# Minibinder design against a mannitol dehydrogenase domain protein

The target was the mannitol dehydrogenase C-terminal domain-containing protein of Aneurinibacillus migulanus.

Target sequence: MIEGPLDLPEKLPFRQVGLNVKFEAVEPYRKLKVMLLNGPHTMLAVAGLLNGFQTVKEAMENKVVHRWILSTMEDEIIPHLPAELRSEAHQYADSVIDRFLNPFIYHRLIDISLNSIAKWKTRLLPSLKAFFEKEGKLPKGIVLSLAGLFQFYRVAQVGEQFMNEEKFYTIRDNFNDFQLFYSCWQTSQTEKDLRAVLQRFIGKLVSYLEERSRVIHEILLLQSREGMLHTIERMTESENNYLS

Starting binder: GLTEEAREVIQEAALELVDLMEDPSQRSLVPPELQRMAQDAFGNVQRMSAEDLLEFVELIRQFARRNRSQFSDEEMAEIEAQIDELAAQIREAA

All structures and binding effects described here were predicted by computer, not measured in a laboratory.

1. The first candidate combined L15I, F42Q and Q70N. Binder L15 had rested on target T122 and F42 on target N115, A118 and K119, while Q70 hydrogen-bonded to the target's K11 and L12 backbone. The set was predicted to be detrimental to binding, so the start remained the working design. No reliable pose emerged; the lost ring or asparagine's shorter reach may have contributed.

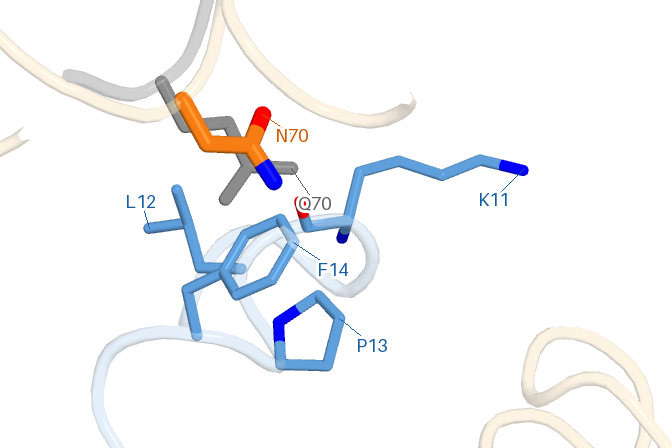
Q70N overlaid on the earlier pose near K11 and L12, with the old side chain gray, the new one orange and target residues blue. Dashes in these pictures mark polar contacts in a single prediction; the text counts only contacts that most of the models share.

2. Next came A13K and L20F. Binder A13 had grazed target V17 and G18, and L20 lay against target P13. In predicted binding, the advantage went to the candidate, which became the working design. The binder shifted: K13 met target F14 and hydrogen-bonded to the Q16 backbone, while F20 covered both L12 and P13. This broader nonpolar contact plausibly helped offset losses that included binder E16's salt bridge to target R30.

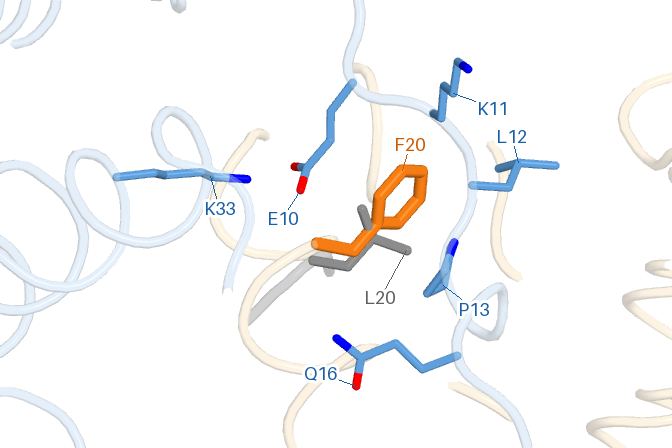
L20F beside target L12, P13 and K33.

3. This candidate carried P24H, F42Y and A77E. Binder P24 had touched target H107, F42 sat against target A118, K119 and T122, and A77 had no lasting contact. With these mutations, the binder was predicted to hold the target far less firmly, and they were dropped. Its placement was uncertain. Tyrosine's hydroxyl may have lacked room, or the second helix may have needed proline's rigidity.

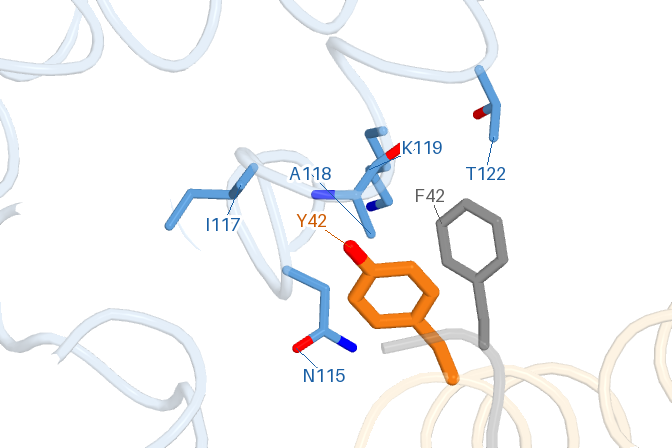
F42Y overlaid on the earlier pose near target A118, K119 and T122.

4. I60V, E75Y and Q82L were tried together. Binder I60 had contacted target F14, E75 formed a salt bridge with target R15, and Q82 hydrogen-bonded to the target's G18 backbone. The modelled interaction was much weaker than the working design's, and the set was discarded. No dependable pose was found, perhaps because tyrosine could not replace the charge pair, nor leucine the hydrogen bond.

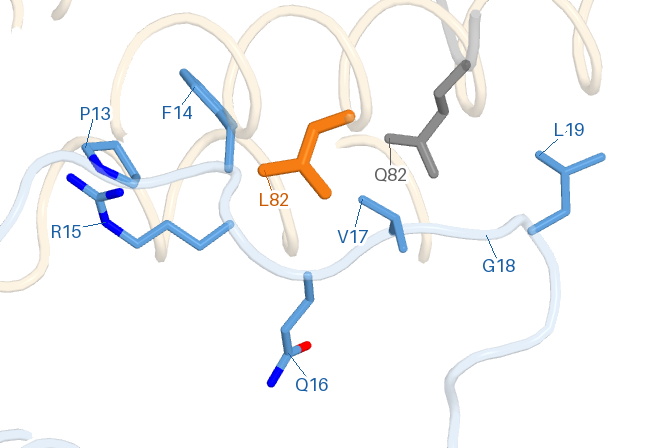
Q82L overlaid on the earlier pose near target V17, G18 and L19.

5. The mutations here were D19S, Q39Y and L86Y. Binder D19 had bonded to target N38 and R123, Q39 engaged target L114 and N115, and L86 had no regular partner. This form was predicted to perform far worse than the working design and was set aside. The model could not place it with confidence. Serine lacked the charge to pair with R123, and tyrosine may have crowded N115.

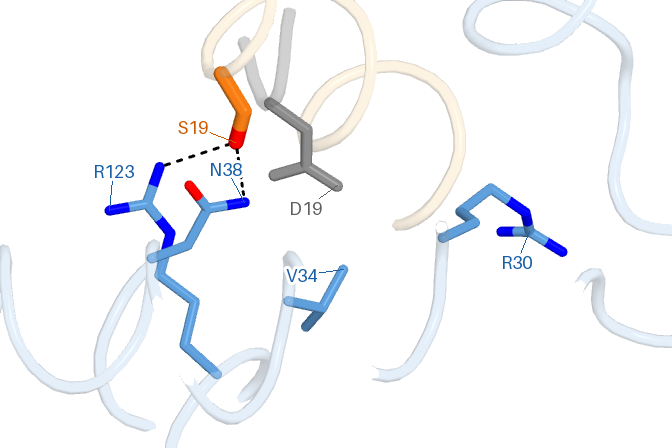
D19S near target N38 and R123.

6. V18Q and G43K altered two lightly engaged positions. Binder V18 had brushed target K119 and R123, and G43 brushed target N115, A118 and D177. The pair strongly disfavored computed binding and was not kept. No clear pose resulted. A light contact need not mean spare room: a long lysine may not have fitted where glycine approached the target.

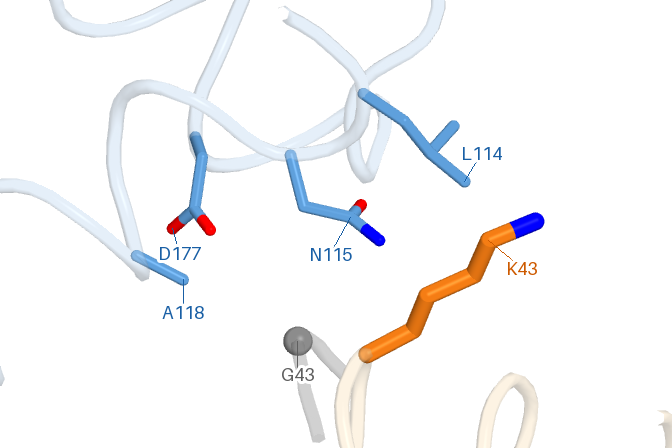
G43K near target N115, A118 and D177.

7. This candidate joined V9I, E22D and Q39N. Binder V9 had touched target L19, E22 bonded to target H41, K119 and R123, and Q39 engaged target L114 and N115. The set was predicted to be highly beneficial and entered the working design. In a shifted pose, D22 kept those partners and added hydrogen bonds to target N38 and, through the backbone, H107. N39 retained the L114 contact and a backbone bond to N115, while I9 lost touch. The shorter acid probably fitted this polar, basic site more snugly, though its effect was not isolated.

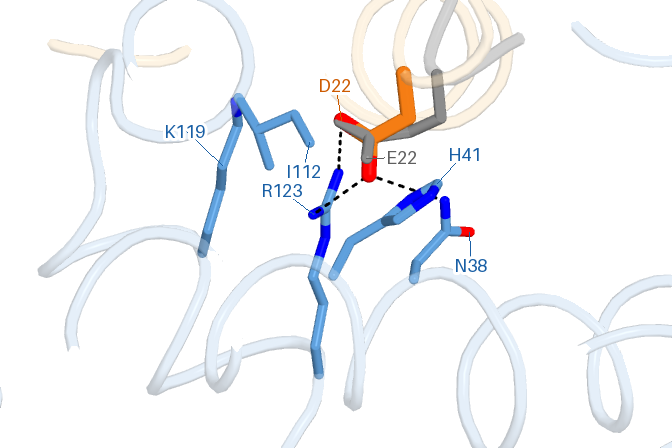
E22D among target N38, H41, K119 and R123.

8. L15M, P24D and R27Q followed. Binder L15 had rested on target T122, P24 lay against target I105 and H107, and R27 just reached target D111. Predicted binding heavily favored the working design, which stood. The candidate had no trustworthy pose. Aspartate may have been a poor neighbor for nonpolar I105, and glutamine gave up a possible attraction to D111.

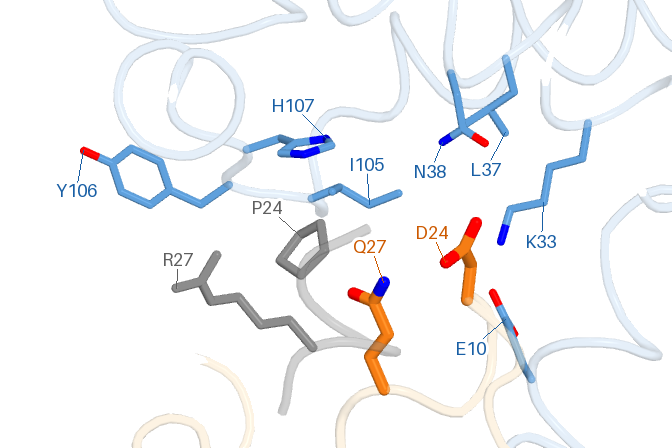
P24D and R27Q overlaid on the earlier pose near target I105, Y106 and H107.

9. The next set was Q11M, F20L and N67H. Binder F20 had lain against target P13, whereas Q11 and N67 made no consistent contact. The modelled binder gripped the target far less firmly, and the set was rejected. Its position was unresolved. Returning to leucine undid part of candidate 2, suggesting that the ring mattered, although the other mutations could have contributed.

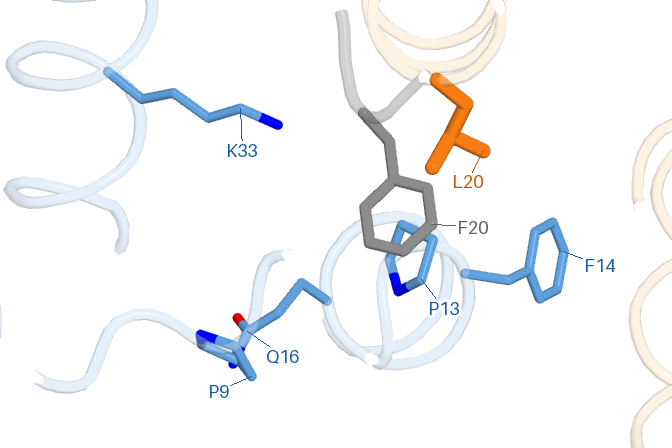
F20L near target P9, P13 and K33.

10. D23A, F42R and A64V were combined. Binder D23 had paired with target R99, F42 covered target N115, A118 and K119, and A64 had no stable contact. The predicted interaction was much weaker than the working design's, so nothing was carried forward. No convincing pose appeared. Removing a salt bridge and putting a positive charge beside K119 were both plausible costs.

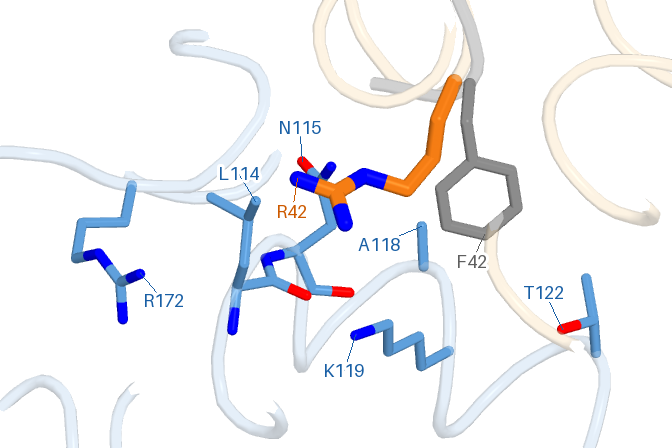
F42R overlaid on the earlier pose near target N115, A118 and K119.

11. This candidate introduced Q11Y, K13I and E92A. Binder K13 had hydrogen-bonded to the target's G18 backbone and touched L19; Q11 and E92 had no steady partners. This form was predicted to outperform the working design and replaced it. Y11 only skimmed target T122, and I13 and A92 made no lasting contact, so the new side chains explained little. The gain may have come from a shift that brought binder F20 onto target L12, F42 onto T122, and D19 into a backbone hydrogen bond with K33.

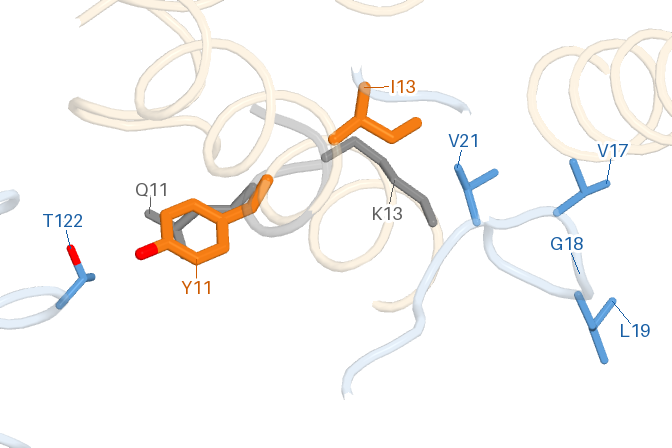
K13I and Q11Y with target G18, L19 and T122.

12. F20I, P24Q and L29W came next. Binder F20 had covered target L12 and P13, P24 met target I105 and H107, and L29 touched target L12. The set strongly disfavored predicted binding and was dropped. In the altered pose, I20 lost its contacts, Q24 kept only H107, and W29 merely grazed target M1. Binder L15 also left target T122. Widespread loss of nonpolar packing was the likely cause.

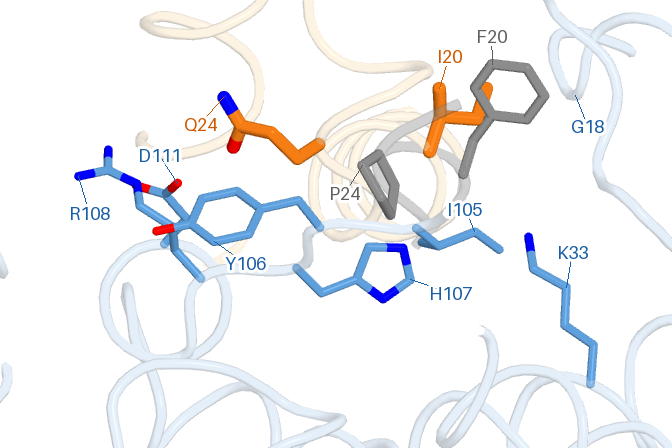
F20I and P24Q near target K33, I105 and H107.

13. Here the mutations were E12R, F20M and I60L. Binder E12 had no regular contact, F20 spanned target L12 and P13, and I60 brushed target F14. The combination was predicted to be very detrimental and was discarded. R12 reached target V17 and L60 settled against F14, but M20 held only P13, and binder D19 and D22 lost hydrogen bonds to target N38. Flexible methionine may have anchored the first helix less well than the ring.

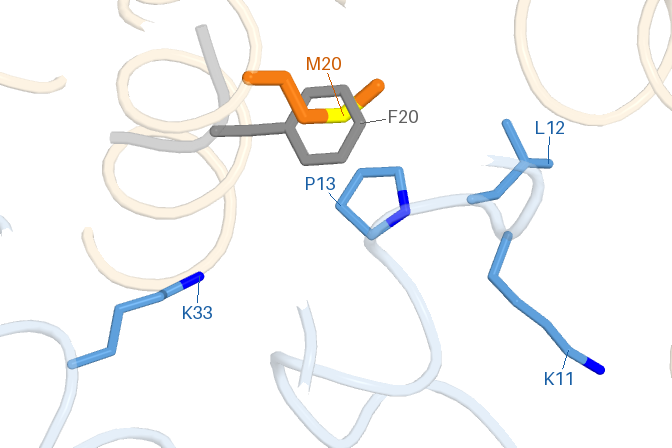
F20M beside target L12 and P13.

14. I13S, D19T and Q26K were tested together. Binder I13 had no steady partner, D19 made backbone hydrogen bonds with target K33 and N38 and a salt bridge with R123, and Q26 grazed target P9 and K33. The working design kept a large advantage in computed binding and stayed. The candidate could not be placed reliably. Threonine removed the charge facing R123, and the new lysine may have repelled K33.

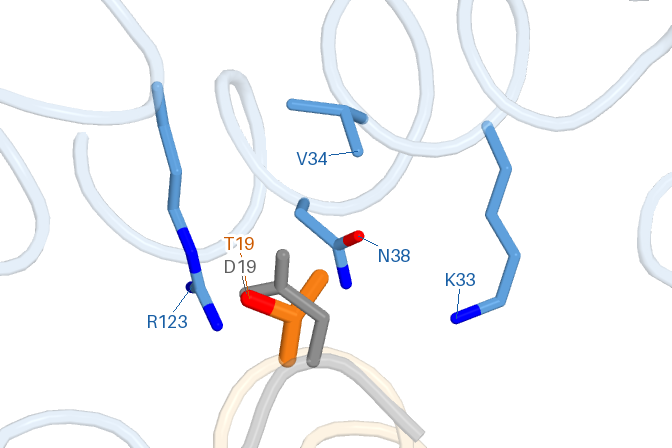
D19T overlaid on the earlier pose near target K33, N38 and R123.

15. D19S returned, now with E85V. Binder D19 had engaged target K33, N38 and R123, while E85 had no persistent contact. The binder was predicted to hold the target much less firmly, and the pair was not kept. S19 hydrogen-bonded to N38, but the salt bridge vanished, and the shifted binder's F20 and F63 left target L12. Since V85 also made no steady contact, the missing charge was the likelier cause.

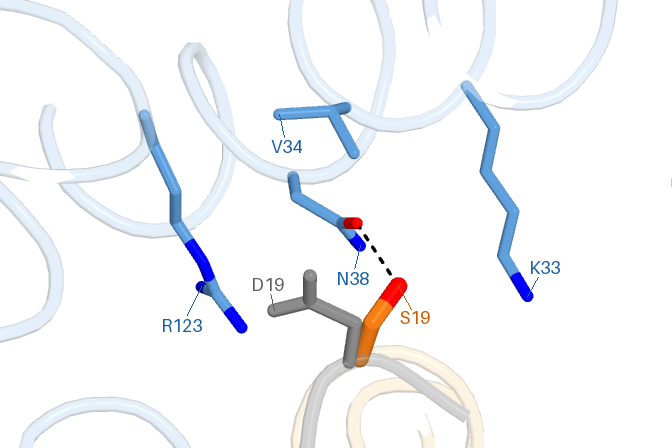
D19S near target K33, N38 and R123.

16. This candidate carried R47Y, I60Y and A64I. Binder R47 had lightly touched target F175, and I60 and A64 had skimmed target F14. The predicted interaction roughly matched that of the working design, which was retained. Y47 hydrogen-bonded to target N176, and Y60 and I64 pressed against F14. These peripheral sites apparently accepted larger side chains, but the added contacts brought no evident net gain.

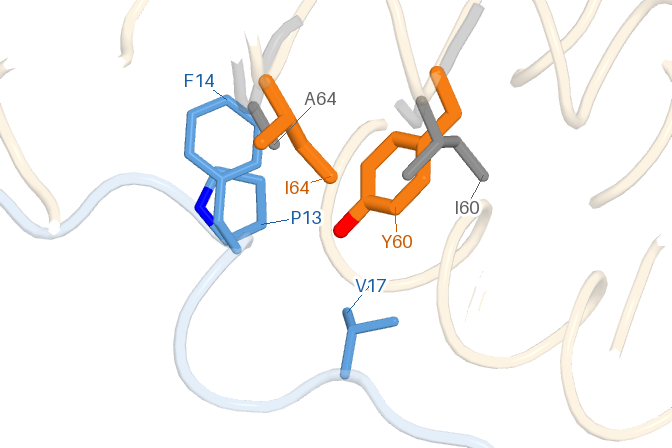
I60Y and A64I beside target F14.

17. G43S was paired with Q82E. Binder G43 had made a backbone hydrogen bond with target N174, and Q82 bonded to the target's G18 backbone while touching G18 and L19. This form was predicted to perform about on a par with the working design, which stayed in place. S43 added a hydrogen bond to N174, E82 switched to the target's N20 backbone, and binder D19 lost its bond to K33. Gains and losses may have cancelled.

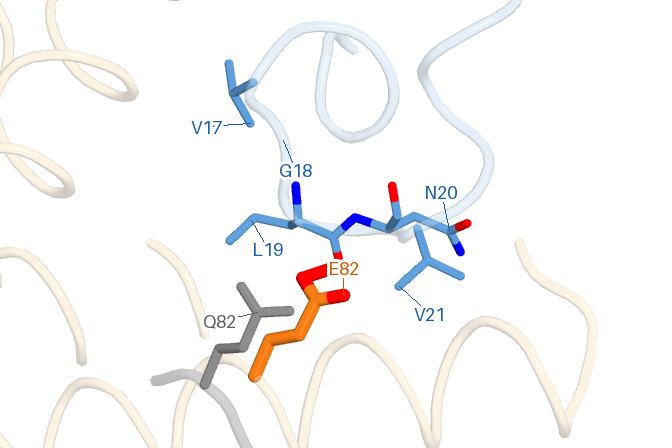
Q82E near target G18, L19 and N20.

The best design was candidate 11, carrying V9I, Q11Y, A13I, L20F, E22D, Q39N and E92A relative to the start. It was predicted to bind far better than the starting binder, with a confidently modelled interface.

Final binder: GLTEEAREIIYEIALELVDFMDDPSQRSLVPPELQRMANDAFGNVQRMSAEDLLEFVELIRQFARRNRSQFSDEEMAEIEAQIDELAAQIRAAA

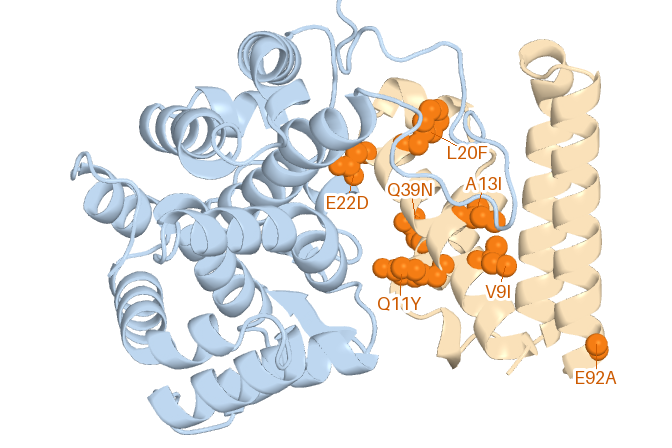
The final complex, with the target pale blue, the binder pale orange and side chains that differ from the start as orange spheres.

Because mutations always came in groups, preferences at single positions remained inferences. The predictions favored an acidic cluster on the binder: D19 facing target N38 and R123, the short D22 among N38, H41, K119 and R123, and D23 paired with R99. Binder E16 and R27 added salt bridges to target R30 and D111.

Around these charges, the predictions favored close-fitting nonpolar groups: binder F20 over target L12 and P13, F42 against the N115 to T122 stretch, L15 on T122, and P24 on I105 and H107. A compact amide suited binder position 39, beside target L114 and N115. Small residues appeared acceptable at position 43, as did hydrogen-bonding ones at 82.

The predictions argued against neutralizing binder D19 or D23, replacing F20, F42, L15 or P24, and placing bulky side chains at 39 or 43. Extra packing around target F14 was tolerated but gave no clear predicted benefit.